# Mutating a minibinder against an FMN-binding domain-containing protein

Target, an FMN-binding domain-containing protein: MNLKYIVMLVVFLVYQNISLPKNIQKKVDKEISETFQVETFQFNPFKVPAEISKQLPSEFGSDNFFQIQTNNKLLGYAYVSKAPSKTDQFDYLVLLDAELVVLNAKVLVYREDYGGEIGSKRWLKQFVGKTQNDDLRYGDNIMAISGATISVRSMTAAMNNLLQSLKILHSKEII

Starting binder: QSSSEESAAIVAALKARIDELIEQLARYSPDPAELRAKYRSVVDSAGDNEDLLSQRLIILQFRLDKARAAQ

Predicted structure:
Amino acid sequence: MNLKYIVMLVVFLVYQNISLPKNIQKKVDKEISETFQVETFQFNPFKVPAEISKQLPSEFGSDNFFQIQTNNKLLGYAYVSKAPSKTDQFDYLVLLDAELVVLNAKVLVYREDYGGEIGSKRWLKQFVGKTQNDDLRYGDNIMAISGATISVRSMTAAMNNLLQSLKILHSKEII
Amino acid sequence: QSSSEESAAIVAALKARIDELIEQLARYSPDPAELRAKYRSVVDSAGDNEDLLSQRLIILQFRLDKARAAQ
């Protein structure tokens, strides 16, 4: 069997999907298609070795960090997680390109009556262009939102933790 | 046993392709020996895990494509 064919088979076979909740998956699929300008893509869990993941500021589980490809070409990554709001959590998505530059940040589900401005494109675009070499600090290089202090601090911390985790993974050549 | 042989063939094919990519990428490095050693360590950490080897291959291919585009 041709080596190229065997490798293509293995890549295809190991992309068995560990699914997100269906409502989350639909939103994530939409954001990927729009952000990367693709109609179809491969969406596969990206495995972080357990001994390394324990050292990271962000959680990397079996169902929250994904590699995105089309035609066997790496497009980037998706990180899906939750962060605390005043009385609950909110679900968010971060899309990065293959060089780990943030392309999009979205609030997928928000469960408070107030502070929904955290989901605004105007505020979230501040994260676009950030990399693992950035250090994000609320009220310093990330603008505050009046009336949404807990969620804004939480999202800023979540984003910074992700970037610092990616810095570690990148320095180890894992990503 | 047939399944075991198929898995071993897949692992060997992945490792062979990864080795090929490392050598191609080394051509773009000012220190090819250091690059080979670094990626050898990263590949060795994957052992025979097909998922990890596939992840290493995808990332190496991306880095090679990037290096070629920079010429």
């Amino acid at each position: 069997m041709n080596l190229k064919y065997i490798v293509m088979l293995v890549v295809f076979l190991v992309y068995q999907n560990i699914s997100l909740p269906k409502n989350i998956q639909k939103k994530v699929d939409k954001e990927i298609s729009e952000t990367f300008q693709v109609e179809t893509f491969q969406f596969n869990p990206f495995k972080v070795p357990a001994e390394i993941s324990k050292q990271l500021p962000s959680e990397f589980g079996s169902d929250n960090f994904f590699q995105i490809q089309t035609n066997n070409k790496l497009l980037g990554y998706a990180y899906v997680s939750k962060a605390p709001s005043k009385t609950d959590q909110f679900d968010y998505l971060v899309l990065l390109d293959a060089e780990l530059v943030v392309l999009n940040a979205k609030v997928l589900v928000y469960r408070e009556d107030y502070g929904g401005e955290i989901g605004s494109k105007r505020w979230l675009k501040q994260f676009v262009g950030k990399t693992q070499n950035d250090d994000l600090r609320y009220g310093d290089n990330i603008m505050a939102i009046s009336g949404a202090t807990i969620s804004v601090r939480s999202m800023t911390a979540a984003m910074n933790n992700l970037l610092q985790s990616l810095k570690i993974l990148h320095s180890k050549e894992i990503i | 046993q047939s399944s075991s042989e198929e898995s071993a063939a897949i692992v060997a094919a992945l490792k062979a392709r990864i080795d090929e990519l490392i050598e191609q990428l080394a051509r773009y490095s000012p220190d090819p020996a250091e690059l080979r050693a670094k990626y050898r360590s990263v590949v060795d950490s994957a052992g025979d895990n097909e998922d990890l080897l596939s992840q290493r291959l995808i990332i190496l291919q991306f880095r090679l494509d990037k290096a070629r585009a920079a010429q």

Every structure and binding outcome here was computed, and none was measured.

## 1. S54→D

In the S54→D mutant, the predicted interaction with the target was greatly weakened. In the starting binder, S54 on helix 3 had grazed target V10 and V14, whereas the mutant could not be placed reliably. A charge beside those nonpolar side chains may have been costly. The starting design remained the incumbent.

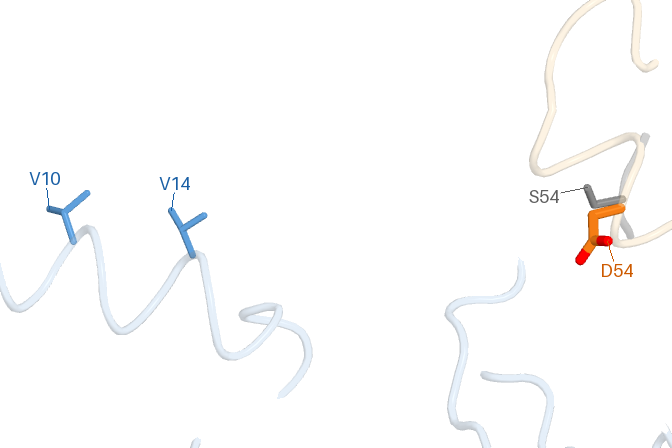
S54→D beside target V10 and V14, with the old side chain in gray, the new one in orange and target residues in blue. Each close-up shows one of several predicted models, with close polar atoms joined by dashes; the discussion ignores those that don't recur across predictions.

## 2. R17→D and K66→L

In this model, R17→D with K66→L appeared to leave the binder far worse at binding the target. R17 on helix 1 had brushed target L3 and V7, and K66 on helix 3 had formed a salt bridge with target E99. No dependable complex emerged. Losing the bridge was a plausible cause, although the two mutations were not separated.

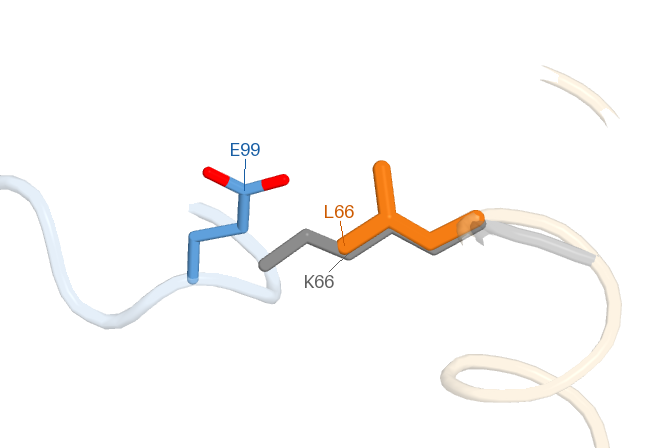
K66→L near target E99, with the mutant superimposed on the earlier pose.

## 3. L57→S

With L57→S, the binder was predicted to bind more tightly. L57 on helix 3 had rested against target V7, while serine made no lasting target contact. That hydrophobic contact was apparently dispensable, but its loss did not explain the gain. This mutant became the incumbent.

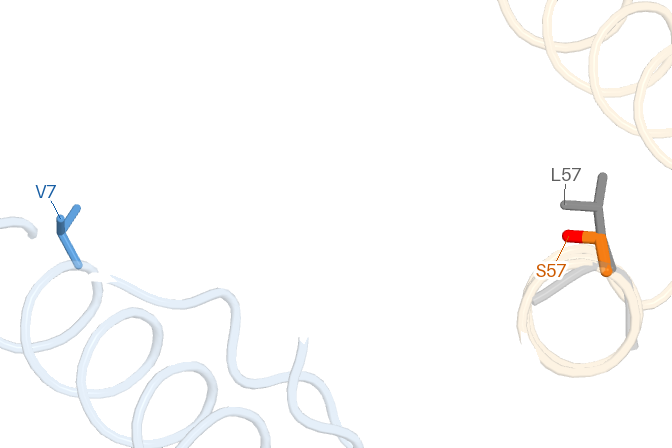
L57→S beside target V7.

## 4. K38→E and D51→L

For predicted binding, K38→E with D51→L was highly detrimental. K38 on helix 2 had formed a salt bridge with target E173, and D51 on helix 3 another with target K47. The mutant had no convincing placement. One mutation set like charges together and the other removed a charge, so either could have been responsible.

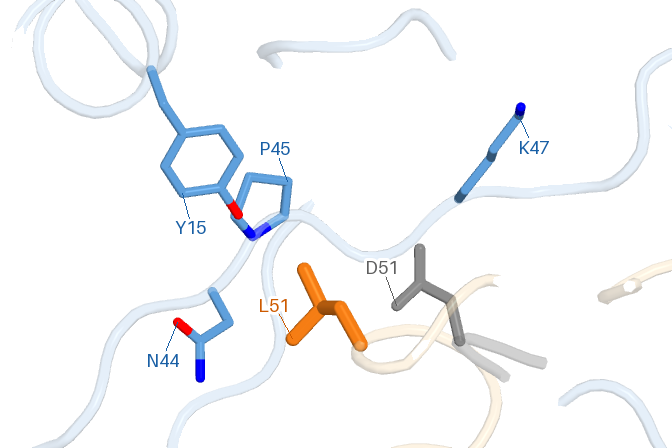
D51→L with target Y15, N44, P45 and K47.

## 5. F62→I and K66→H

With F62→I and K66→H, the binder ranked far below the incumbent in the predictions. On helix 3, F62 had lain against target L74, A98 and E99, and K66 had paired with target E99. The binding mode became uncertain, perhaps because isoleucine lacks the broad ring and histidine is shorter than lysine and mostly uncharged.

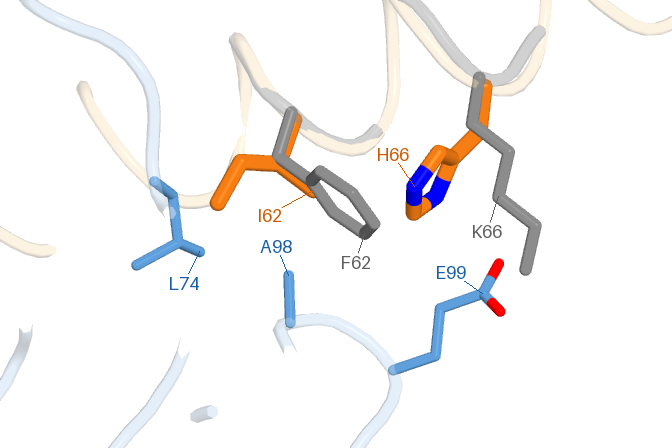
F62→I and K66→H near target L74, A98 and E99, with the mutant overlaid on the earlier pose.

## 6. R56→Q and I59→V

In the mutant carrying R56→Q and I59→V, the modelled interaction was preserved. R56 on helix 3 had only skimmed target E173 and I174, whereas glutamine hydrogen-bonded to the I174 backbone. Valine kept isoleucine's contacts with target F46 and I175, suggesting that a smaller branched side chain could serve. Neither mutation was carried forward.

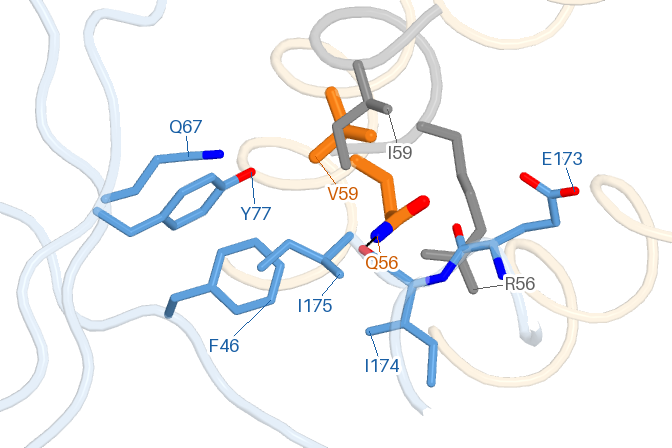
R56→Q and I59→V among target F46, Q67, Y77, E173, I174 and I175.

## 7. K66→R

In this model, K66→R appeared to leave the binder no better or worse at binding. Arginine retained the salt bridge to target E99, though not lysine's close packing against it. The positive charge seemed to matter more than the group carrying it, and the incumbent kept K66.

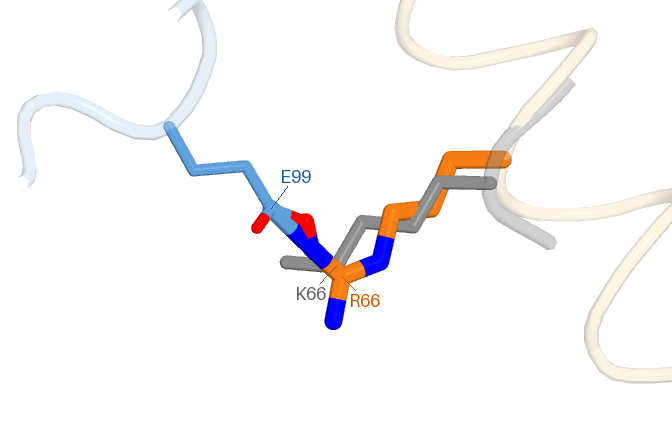
K66→R beside target E99.

## 8. F62→L

With F62→L, the binder was predicted to bind far less tightly. The ring had covered target L74, A98 and E99, and with leucine no trustworthy pose was found. This single mutation suggested that hydrophobicity alone was insufficient here, and that the ring's size or flat shape mattered.

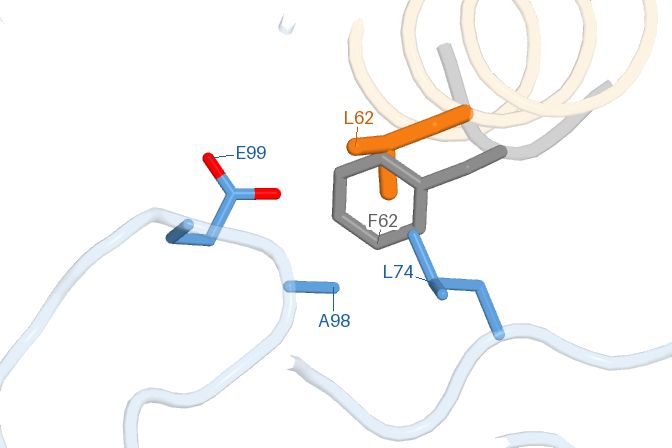
F62→L with target L74, A98 and E99.

## 9. I58→N and I59→N

As far as computed binding went, I58→N with I59→N was severely detrimental. On helix 3, I58 had nestled against target Q67, Q69 and L74, and I59 against target F46 and I175. The mutant could not be positioned with confidence. Polar amides were probably poor substitutes, since burying them costs their hydrogen bonds to water.

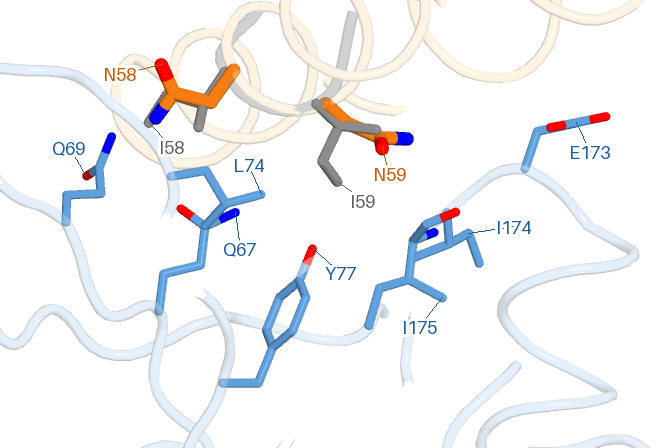
I58→N and I59→N among target Q67, Q69, L74, Y77, E173, I174 and I175.

## 10. I59→L

With I59→L, the binder ranked above the incumbent in predicted binding. Leucine stayed against target I175 but gave up the contact with target F46. Its different branching may have fitted better, although the contacts alone did not account for the improvement. The new incumbent carried L57→S and I59→L.

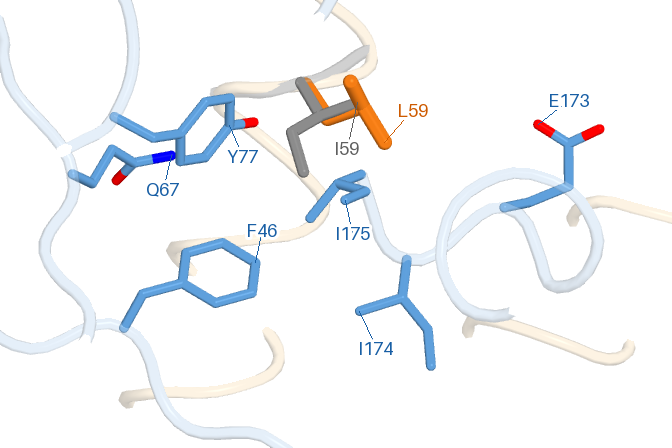
I59→L among target F46, Q67, Y77, E173, I174 and I175.

## 11. L52→Q

In the L52→Q mutant, the predicted interaction was weakened. L52 on helix 3 had leaned on target K47 and P49. Glutamine still touched K47 and hydrogen-bonded to the backbone of target P45 and K47, while binder Q55 gained bonds to the backbone of target N44 and P45.

Elsewhere, binder K38 lost its salt bridge to target E173, binder V42 shifted from target E173 to I174, and binder D51 stopped packing against target K47. The added hydrogen bonds apparently did not repay this rearrangement.

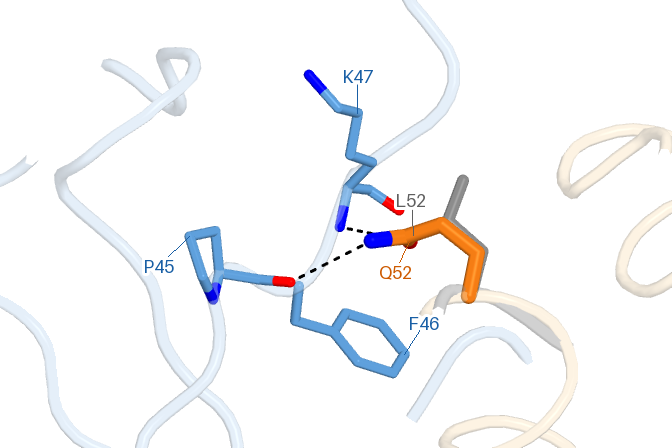
L52→Q near target P45, F46 and K47, with the old binder superimposed on the new pose.

## 12. I58→E

In this model, I58→E appeared to leave the binder much worse at binding. Isoleucine had fitted against target Q67, Q69 and L74, but the mutant adopted a different pose, with glutamate forming a salt bridge to target K27. The original patch probably could not accommodate a charge.

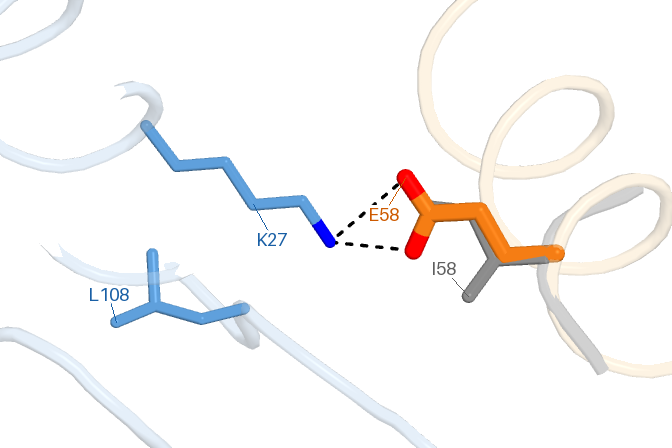
I58→E near target K27 and L108, with the old binder overlaid on the new pose.

## 13. R56→Y and L59→V

With R56→Y and L59→V, the binder was expected to bind more tightly. Tyrosine kept arginine's packing against target I174 and added a hydrogen bond to the backbone of target E173. Valine, like leucine, touched target I175, and the backbone of binder Q55 gained a hydrogen bond to target Q67.

The tyrosine may have anchored the target's C-terminal loop while the smaller valine made room, but neither mutation was tested alone. Both joined L57→S in the new incumbent.

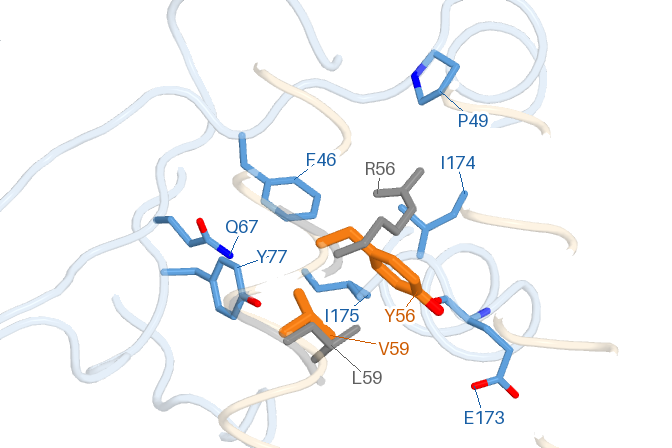
R56→Y and L59→V among target F46, P49, Q67, Y77, E173, I174 and I175.

## 14. K66→H

For modelled binding, K66→H was detrimental. Lysine's packing and salt bridge with target E99 gave way to a hydrogen bond, and binder Y56 lost its bond to the backbone of target E173. Since arginine had been tolerated, this pointed to a preference for a long, positively charged side chain.

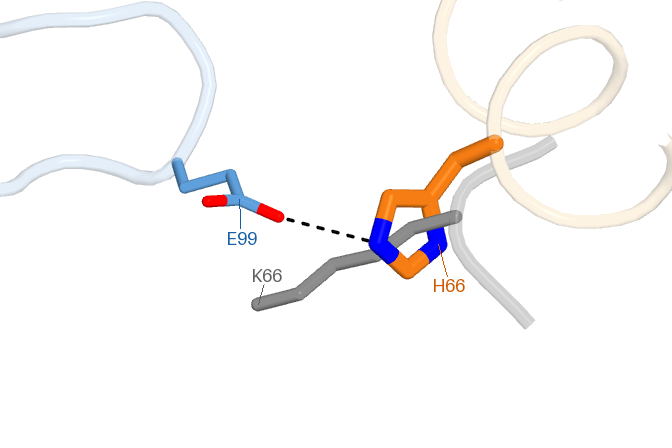
K66→H beside target E99.

## 15. V59→R

With V59→R, the binder was predicted to rank below the incumbent. Valine had simply rested on target I175, whereas arginine lay against target I174 and I175 and hydrogen-bonded to the backbone of both and of E173. Binder L52 also gained contact with target P49.

However, binder Q55, Y56 and R63 lost their hydrogen bonds to target Q67, E173 and I175, respectively. The long side chain seemed to make its contacts at its neighbours' expense.

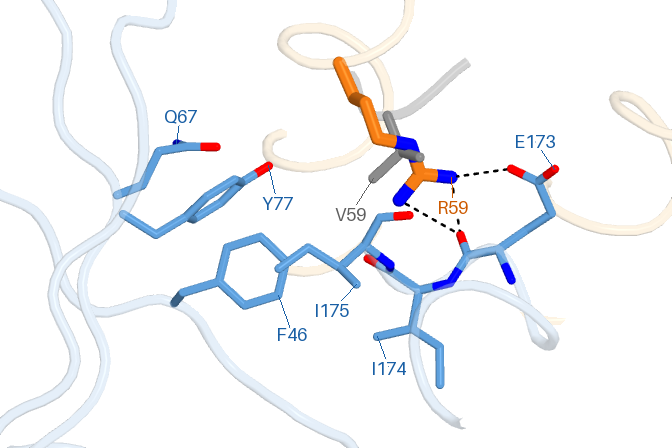
V59→R among target F46, Q67, Y77, E173, I174 and I175.

## 16. I58→Y and V59→Y

In the mutant with I58→Y and V59→Y, the computed interaction was greatly weakened. Y58 touched target Q69 and N72, abandoning Q67 and L74, while Y59 remained on target I175. Binder R63 lost its bond to the I175 backbone, and binder K66 its packing against target E99. The two rings together were probably too bulky for this face of the helix.

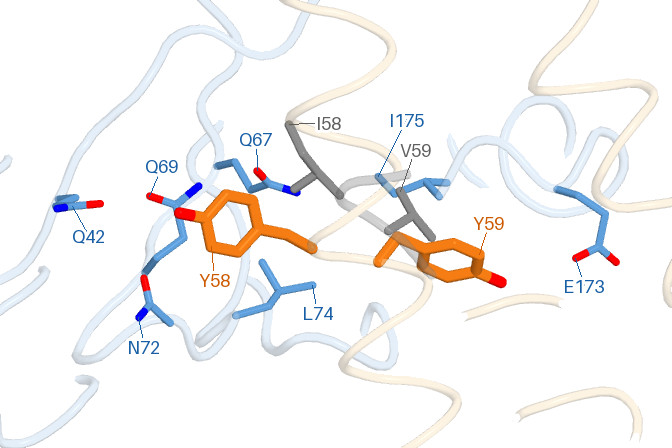
I58→Y and V59→Y among target Q42, Q67, Q69, N72, L74, E173 and I175.

## 17. F62→L

In this model, F62→L, now made in the incumbent carrying Y56 and V59, again appeared to leave the binder far worse at binding. Leucine reached target A98 but not L74 or E99, and binder Q55 and Y56 lost their hydrogen bonds to target Q67 and E173. The ring may therefore have helped seat the whole helix.

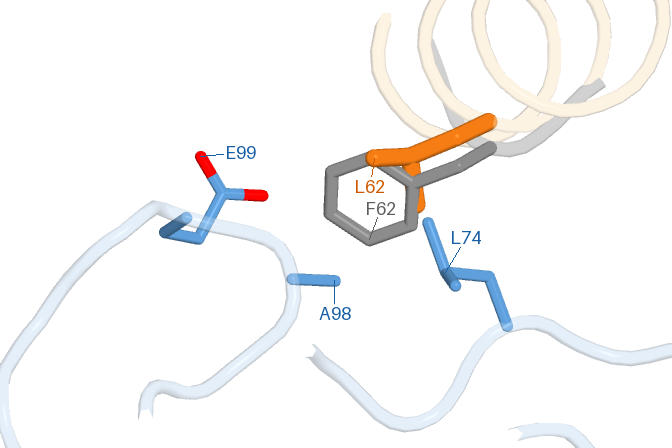
F62→L beside target L74, A98 and E99.

## The final design and what the predictions favored

The best design was mutant 13, carrying R56→Y, L57→S and I59→V relative to the start. It ranked far above the starting binder in predicted binding, and its interface was modelled with confidence.

Final binder: QSSSEESAAIVAALKARIDELIEQLARYSPDPAELRAKYRSVVDSAGDNEDLLSQYSIVLQFRLDKARAAQ

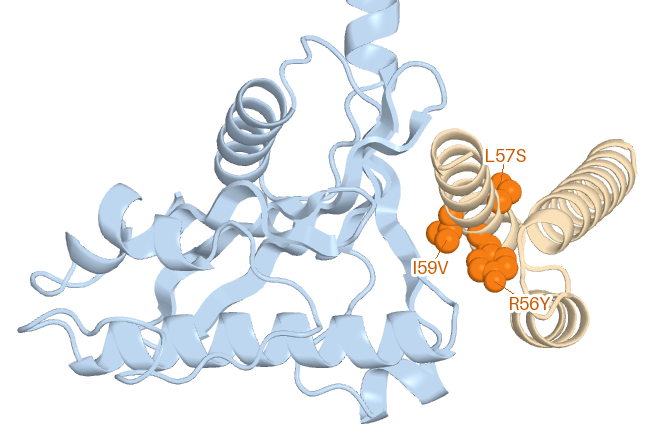
The final complex, with the target in pale blue, the binder in pale orange and side chains that differ from the start as orange spheres.

The predictions favored an interface carried by binder helix 3, with a closely fitted nonpolar centre. This meant phenylalanine at 62 over target L74, A98 and E99, isoleucine at 58 against target Q67, Q69 and L74, and a modest aliphatic side chain at 59 against target I175. Leucine was preferred to glutamine at 52, and serine to leucine at 57. Tyrosine at 56 was favored in combination with V59.

Around that centre, the models favored complementary charges: lysine or arginine at 66 for target E99, and probably D51 for target K47 and K38 near target E173, though these two were only changed together. Binder Q55 and R63 supplied further polar contacts but were never mutated.

The predictions disfavored replacing the ring at 62 with an aliphatic side chain, placing an acid at 54 or 58, putting arginine at 59, making 58 and 59 both polar or both bulky, and removing the charge at 66. New hydrogen bonds were no guarantee of improvement when existing contacts were lost alongside them.